# Mutating a nanobody against a carrier domain-containing protein

The target was a carrier domain-containing protein, possibly just one domain of it. The nanobody's site was mostly helical, with a few loop residues.

Target sequence: MGLDTVELVICIEKEFAIHIADQDAAQIFTVGQLCAYIELCQFTAHGFAVASQDSIYRRVVQILVGEFGIPAKKINRSARFIDDLGLD

Starting nanobody: EVQLVESGGGLVQTGGSLRLSCTASGSISDFKSMGWYRQVPGTQYELVAGIASTGAISYEDSVKGRFTISRDNAKNTLYLQMNSLKPEDTGMYYCAGILKGGAGFSWGQGTQVTVSS

Co-folded model of the target and the binder:
């Protein structure tokens, strides 16, 4: 797990007020999977989804663009963090 | 490490029914929550139905009244009963779950559901 992926996890944990265990993070490879994981975490905590998938996606994109400088045009739900977006 | 394996997908006509199964390699009671996701071609993953260890159940609006999520702890299996299927339900269906105590996140390999008009 590289420095960028560790920092991404920290940013996501703060943004969505969730905890992402290392074993969970090791199974999340795409932007879409991350959004799905966040939604399931929120459902787990509250008994229903707190934010819409589109709201979660927009916030994840804002972090990738703002904190990591990734061009918005490269980001889609199928994009792989390492192979497509260049996170290490 | 708990593995999840989906089955029960297939080709079905509009209005038909399918029951998806998700069998866990460990105890299904070790999950604090589980859900069924689908990826419709050209779109995102969406949580179709979720079930928590508390007994809470949630459904995506477009499947309410047609799909039913359930668990059978004795068989270590999560089910998704899909009735009144529509072509827009076509997609790859995944079983996923978050283990208690930070023990992991499991994501299956998927089972294809194709609804013909």
């Amino acid at each position: 797990m590289g420095l960028d992926t560790v920092e991404l996890v920290i940013c996501i944990e703060k943004e969505f007020a969730i905890h992402i265990a290392d074993q969970d993070a090791a199974q999340i490879f795409t932007v879409g999977q991350l959004c799905a994981y966040i939604e399931l975490c929120q459902f787990t905590a509250h008994g229903f989804a707190v934010a819409s998938q589109d709201s979660i996606y927009r916030r994840v994109v804002q972090i990738l663009v703002g904190e990591f400088g990734i061009p918005a045009k490269k980001i889609n739900r199928s994009a792989r963090f390492i192979d497509d977006l260049g996170l290490d | 490490e708990v593995q999840l394996v989906e089955s029960g997908g297939g080709l079905v006509q509009t209005g038909g029914s399918l029951r998806l199964s998700c069998t866990a390699s460990g105890s299904i009671s070790d999950f604090k929550s589980m859900g069924w996701y689908r990826q419709v071609p050209g779109t995102q993953y969406e949580l179709v139905a979720g079930i928590a260890s508390t007994g809470a159940i949630s459904y995506e609006d477009s499947v309410k009244g047609r799909f039913t999520i359930s668990r059978d702890n004795a068989k270590n299996t999560l089910y998704l009963q899909m009735n009144s299927l529509k072509p827009e339900d076509t997609g790859m269906y995944y079983c996923a779950g978050i283990l208690k105590g930070g023990a992991g996140f499991s994501w299956g390999q998927g089972t294809q559901v194709t609804v013909s008009s």

All structures here were predicted, and every effect on binding reflects how a model rated the interface, not a measurement. Numbering runs sequentially along each chain, with no antibody numbering scheme.

At the start, the nanobody's CDR1 and CDR2 covered target F43 and T44, its CDR3 lay against target D24, I28, Y37, L40 and C41, and its framework met target G32, A36, E39 and R77. Each round mutated the working design, meaning the best one so far.

## Round 1: A52E, A96F, A103Y

With A52E, A96F and A103Y included, the binder was predicted to underperform the starting design. Binder A52 in CDR2 had rested on target F43, while A96 and A103 in CDR3 had grazed target L40 and Q23, respectively. The variant could not be placed reliably. A charge beside an aromatic ring, or two bulky replacements for alanine, may have been unwelcome.

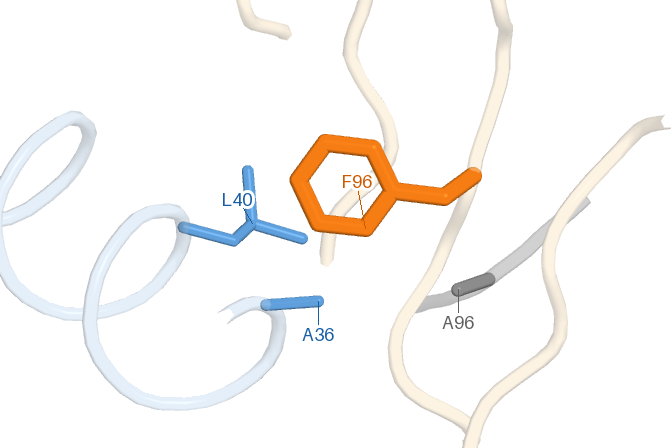
A96F near target A36 and L40, with the old side chain gray, the new one orange and target residues blue. Each close-up shows one of several predicted models, with close polar atoms joined by dashes; the description keeps to bonds found in a majority of the models.

## Round 2: I51L, A103R

I51L and A103R rendered the binder stickier in the model, and both were kept. Binder position 51 in CDR2 still only brushed target F43. R103 skimmed target D24 as well as Q23, putting a positive charge near an acid, though no salt bridge appeared.

In the framework, binder Y37 gained a hydrogen bond to target E39 and packing on L40, and binder Y45 reached target R77. Binder S33 stopped packing against target F43 and T44. The benefit may have come from this resettling, and neither mutation could be credited alone.

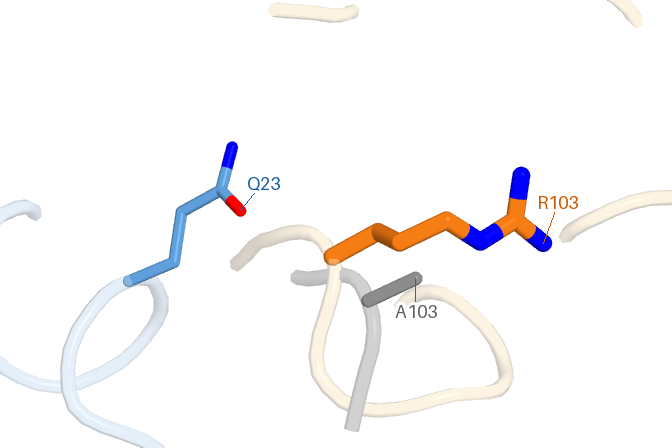
A103R beside target Q23.

## Round 3: K32L, L51I, I98L

The K32L, L51I, I98L variant's predicted binding fell short of the working design's. Binder K32 had leaned on target T44, L51 had grazed target F43, and I98 had sat against target Y37, L40 and C41. No dependable pose emerged. Leucine keeps isoleucine's greasiness but moves its branch, which might matter on that hydrophobic patch.

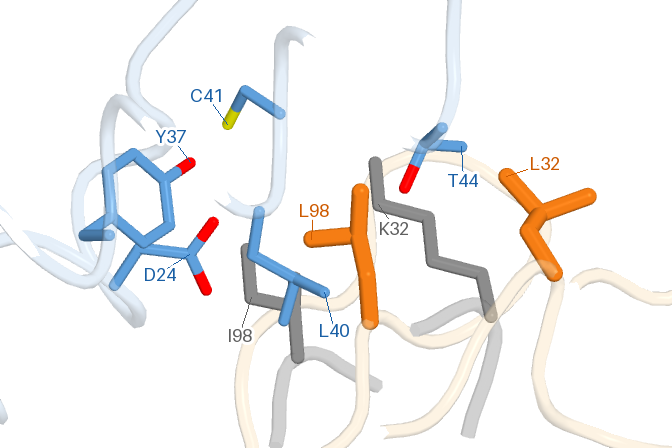
I98L and K32L with target D24, Y37, L40, C41 and T44.

## Round 4: S58P, A96T, F105Y

S58P, A96T and F105Y together helped predicted binding and were carried forward. Binder P58 in CDR2 stayed on target F43, and T96 remained marginal to target L40. Y105 in CDR3 kept phenylalanine's packing on target D24, Q27, I28 and Y37 while adding hydrogen bonds to the backbone of target Q33 and Y37. Its hydroxyl was a plausible, though not isolated, source of the gain.

Binder L47 shifted from target E39 to F43, and binder T54 met target T44. Binder Y37 lost its packing on target L40, as did binder I98 on target C41.

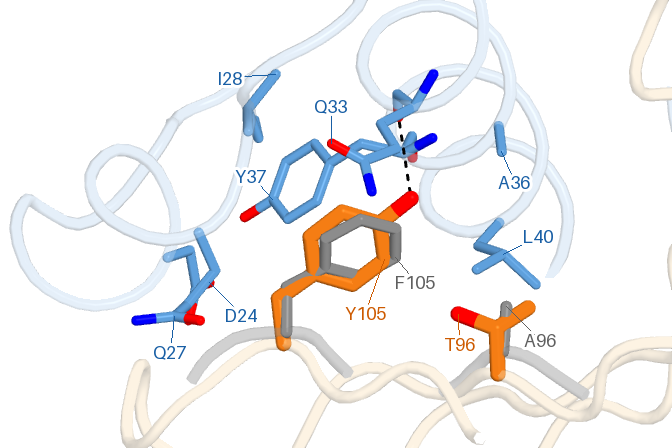
F105Y and A96T with target D24, Q27, I28, Q33, A36, Y37 and L40.

## Round 5: I98P

With I98P, modelled recognition of the target deteriorated sharply. Binder I98 had packed against target Y37 and L40, and the mutant had no trustworthy pose. Proline reaches less far and constrains the backbone, so it probably served both the hydrophobic patch and CDR3's shape poorly.

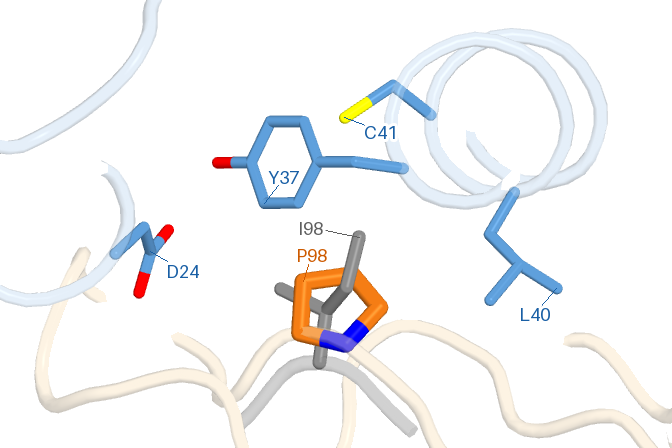
I98P near target D24, Y37, L40 and C41.

## Round 6: S33G, G35H, G102Y

The S33G, G35H, G102Y mutant was expected to bind far less avidly than the working design. In CDR1, S33 had packed on target L40 and hydrogen-bonded to its backbone, while G35 just grazed that residue. Binder G102 had skimmed target A21, Q23 and D24. The model found no convincing placement, perhaps because rings replaced two glycines with little room to spare.

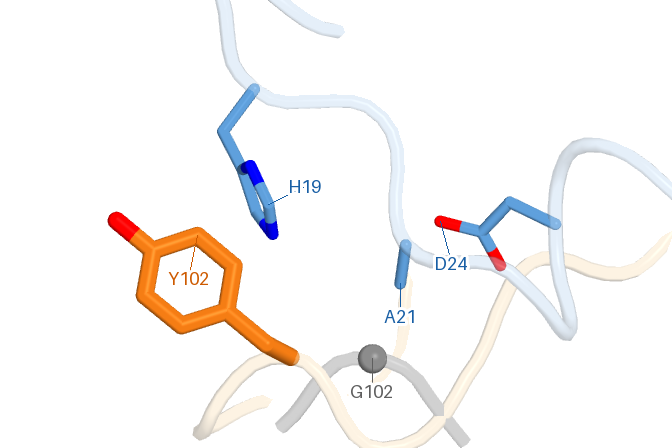
G102Y near target H19, A21 and D24.

## Round 7: G35T, A52L, R103K

Carrying G35T, A52L and R103K, the binder was predicted to trail the working design badly. Binder G35 had been close to target L40, A52 had nestled against target F43 and T44, and R103 by now made a backbone hydrogen bond to target Q23. The new pose was uncertain. Lysine preserved the charge, so crowding at 35 or 52 was one possible cause.

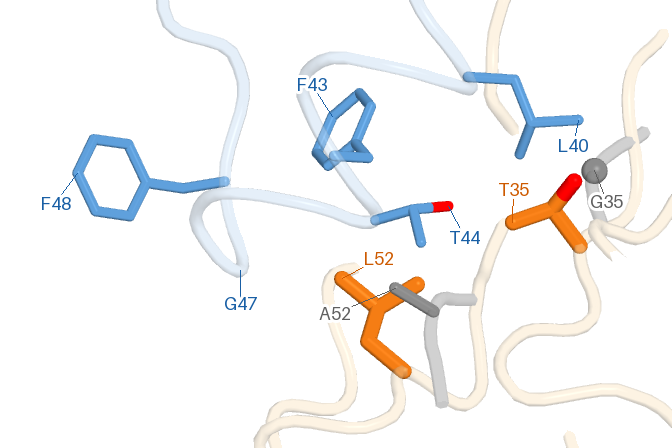
A52L and G35T with target L40, F43, T44, G47 and F48.

## Round 8: G102S

G102S made the binder much less sticky in the prediction, leaving no reliable pose. Binder G102's light contacts with target A21, Q23 and D24 hardly explained that. Since even serine was costly, CDR3 may need a backbone conformation here that glycine adopts most easily.

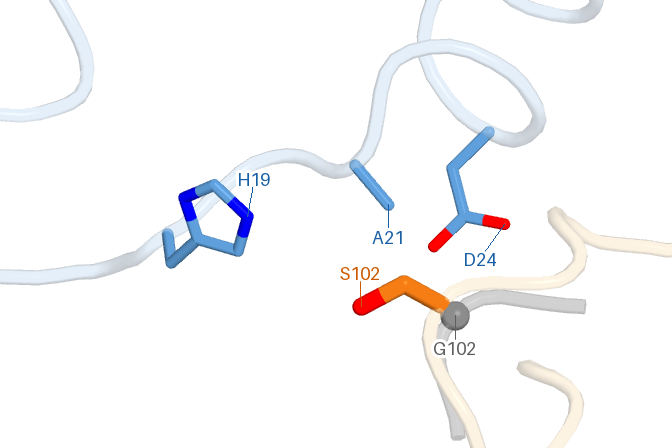
G102S laid onto the earlier design's pose, near target H19, A21 and D24.

## Round 9: Y105L

The Y105L variant's computed binding lagged far behind the working design's. Binder Y105 had touched target D24, Q27, I28 and Y37 and hydrogen-bonded to the target backbone. Leucine offers neither the broad ring nor the hydroxyl, which likely explained why the variant could not be positioned with confidence.

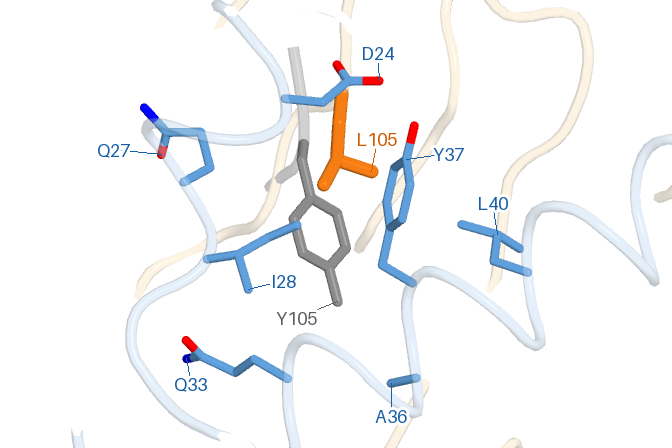
Y105L with target D24, Q27, I28, Q33, A36, Y37 and L40.

## Round 10: R103H

R103H hurt predicted binding severely. Binder H103 only brushed target Q23 and D24, without R103's backbone hydrogen bond to Q23, although binder L47 regained target E39. Histidine has the same backbone atoms, so its shorter, mostly neutral side chain may have acted indirectly by changing how the loop sat.

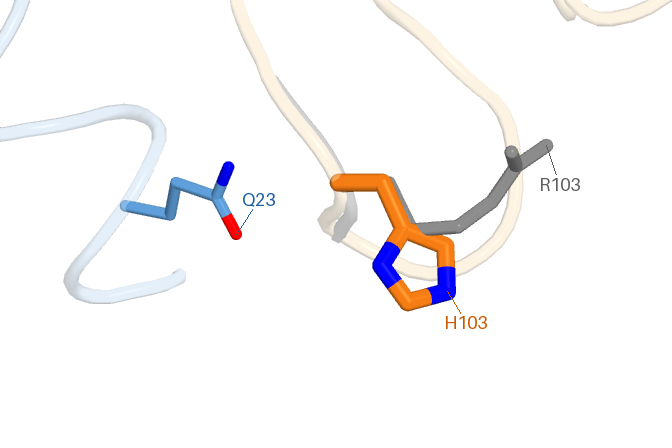
R103H beside target Q23.

## Round 11: S33A

With S33A, modelled recognition improved, and the mutation joined the working design. Binder A33 kept serine's packing on target L40 but gave up the hydrogen bond to its backbone. The contacts alone did not explain the gain, though a methyl group may suit that leucine better than a hydroxyl that must shed water.

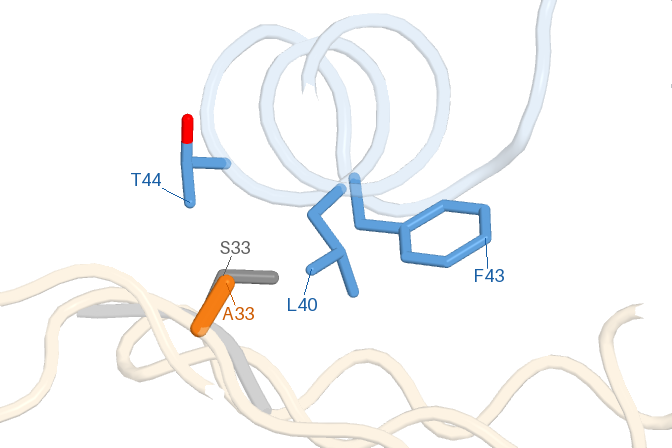
S33A with target L40, F43 and T44.

## Round 12: A33L, G102R, R103E

The A33L, G102R, R103E mutant was expected to bind much more weakly than the working design. Binder A33 had rested on target L40, G102 had skirted target A21, Q23 and D24, and R103 had bonded to target Q23 through the backbone. No credible pose remained. Extra bulk at 33, loss of the glycine and a negative charge near target D24 were all suspects.

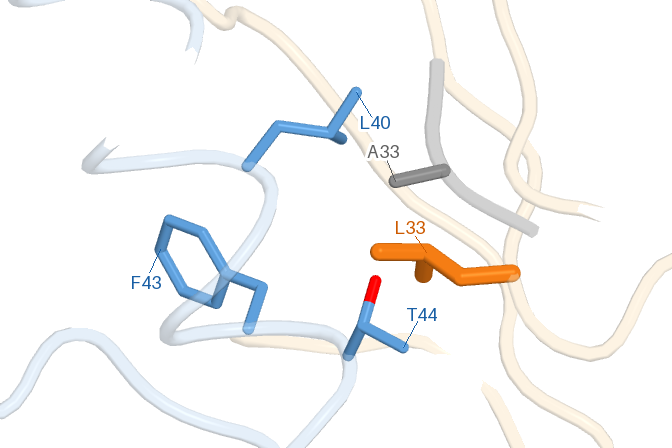
A33L with target L40, F43 and T44.

## Round 13: G104N, Y105K

With G104N and Y105K in place, the binder was predicted to fall far below the working design. Binder G104 had made a backbone hydrogen bond to target D24, next to Y105's extensive packing. The variant had no reliable placement. Asparagine may have strained CDR3, and charged, flexible lysine was probably a poor substitute for a ring against target I28 and Y37.

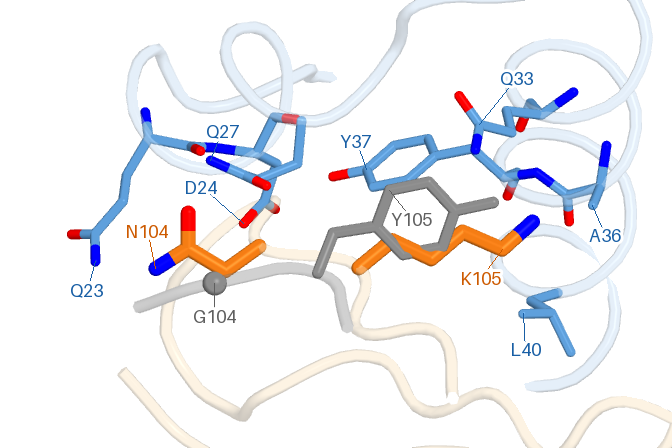
Y105K and G104N laid onto the earlier design's pose, with target Q23, D24, Q27, Q33, A36, Y37 and L40.

## Round 14: K32G, I98L

K32G and I98L left the binder far less sticky in the model. Binder G32 scarcely reached target T44, where lysine had packed, while L98 kept target Y37 and L40 and added C41. Binder T54 also let go of target T44. Binder Y105 lost target Q27 but gained a backbone hydrogen bond to target D24, and binder L47 picked up target E39. Thinner coverage of target T44 may have outweighed the additions.

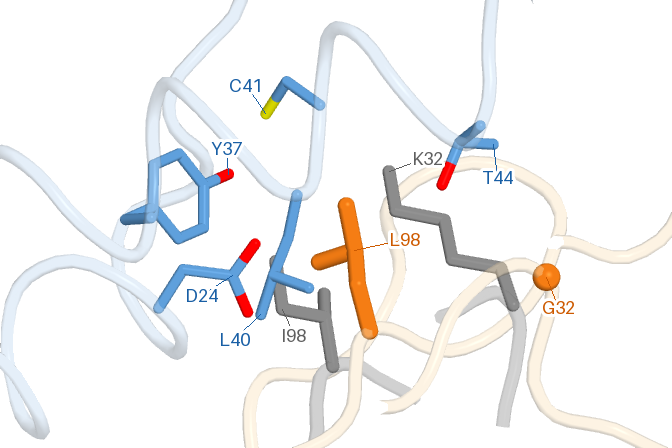
I98L and K32G with target D24, Y37, L40, C41 and T44.

## Round 15: T54Q, P58W

The T54Q, P58W variant's predicted binding was much poorer than the working design's. Binder T54 had hydrogen-bonded to the backbone of target F43 and packed on T44, whereas Q54 merely grazed T44. Binder W58 kept target F43 and reached V50, but binder L47 came off F43. Although binder Y105 gained a backbone hydrogen bond to target D24, the larger side chains seemed to spoil CDR2's close fit.

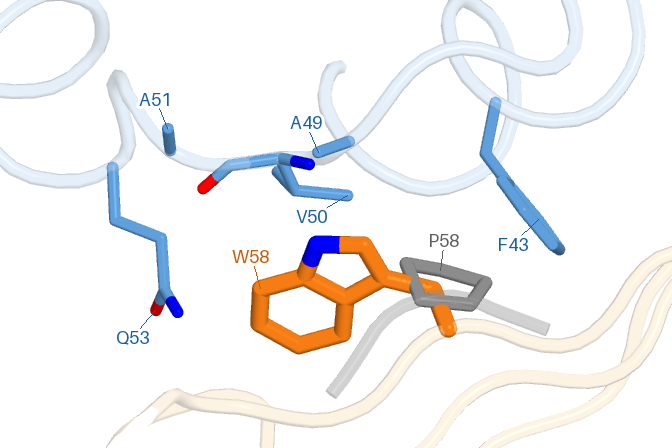
P58W with target F43, A49, V50, A51 and Q53.

## Round 16: K32T

K32T reduced predicted binding. Binder T32 made only glancing contact with target T44, and binder L47 again picked up target E39. Lysine's long aliphatic stem probably supplied packing that threonine, like glycine, was too short to provide.

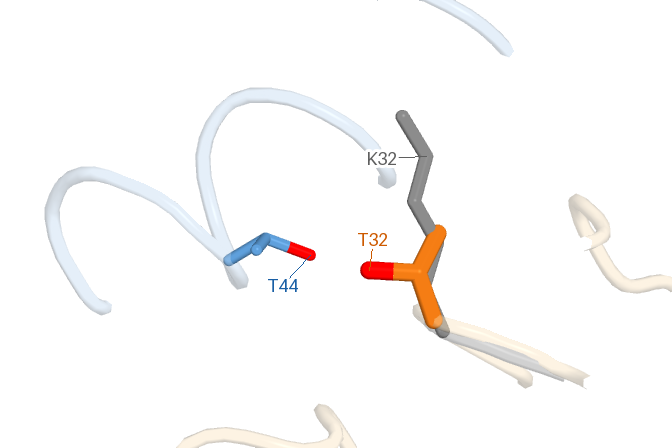
K32T beside target T44.

## The final design and what the target wants

The best design came from round 11 and carried S33A, I51L, S58P, A96T, A103R and F105Y. It was predicted to bind far better than the start, with moderate confidence in the modelled interface.

Final nanobody: EVQLVESGGGLVQTGGSLRLSCTASGSISDFKAMGWYRQVPGTQYELVAGLASTGAIPYEDSVKGRFTISRDNAKNTLYLQMNSLKPEDTGMYYCTGILKGGRGYSWGQGTQVTVSS

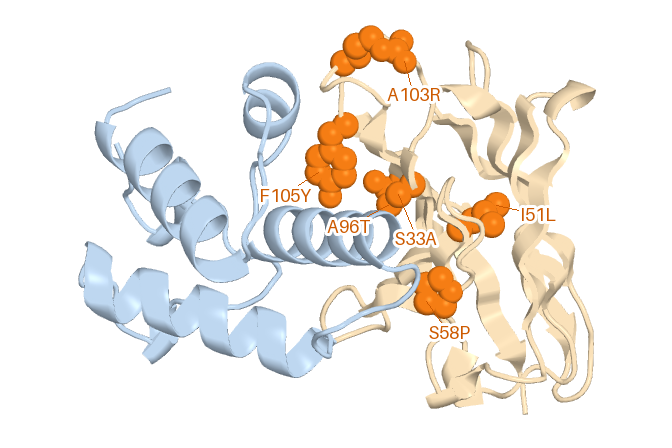
The whole final complex, with the target pale blue, the binder pale orange and side chains that differ from the start as orange spheres.

The predictions favored an aromatic at binder 105, preferably tyrosine, to cover target D24, Q27, I28 and Y37 and hydrogen-bond to the helix backbone. Before it, they favored glycine at 102, arginine at 103 and glycine at 104, with the last two bonding through the backbone to target Q23 and D24. Target L40 was best met by binder I98 and a small, nonpolar A33.

Around target F43 and T44, the model preferred the long K32 beside compact A52, T54 and P58, although the evidence for those three came from combined mutations. Binder framework residues Y37, Q39, Q44, Y45, L47 and W107 completed the interface but were never varied.

The clearest things to avoid, each predicted from a single mutation, were proline at binder 98, serine at 102, histidine at 103, leucine at 105 and threonine at 32. Enlarging the small residues facing target L40 and F43 also looked risky.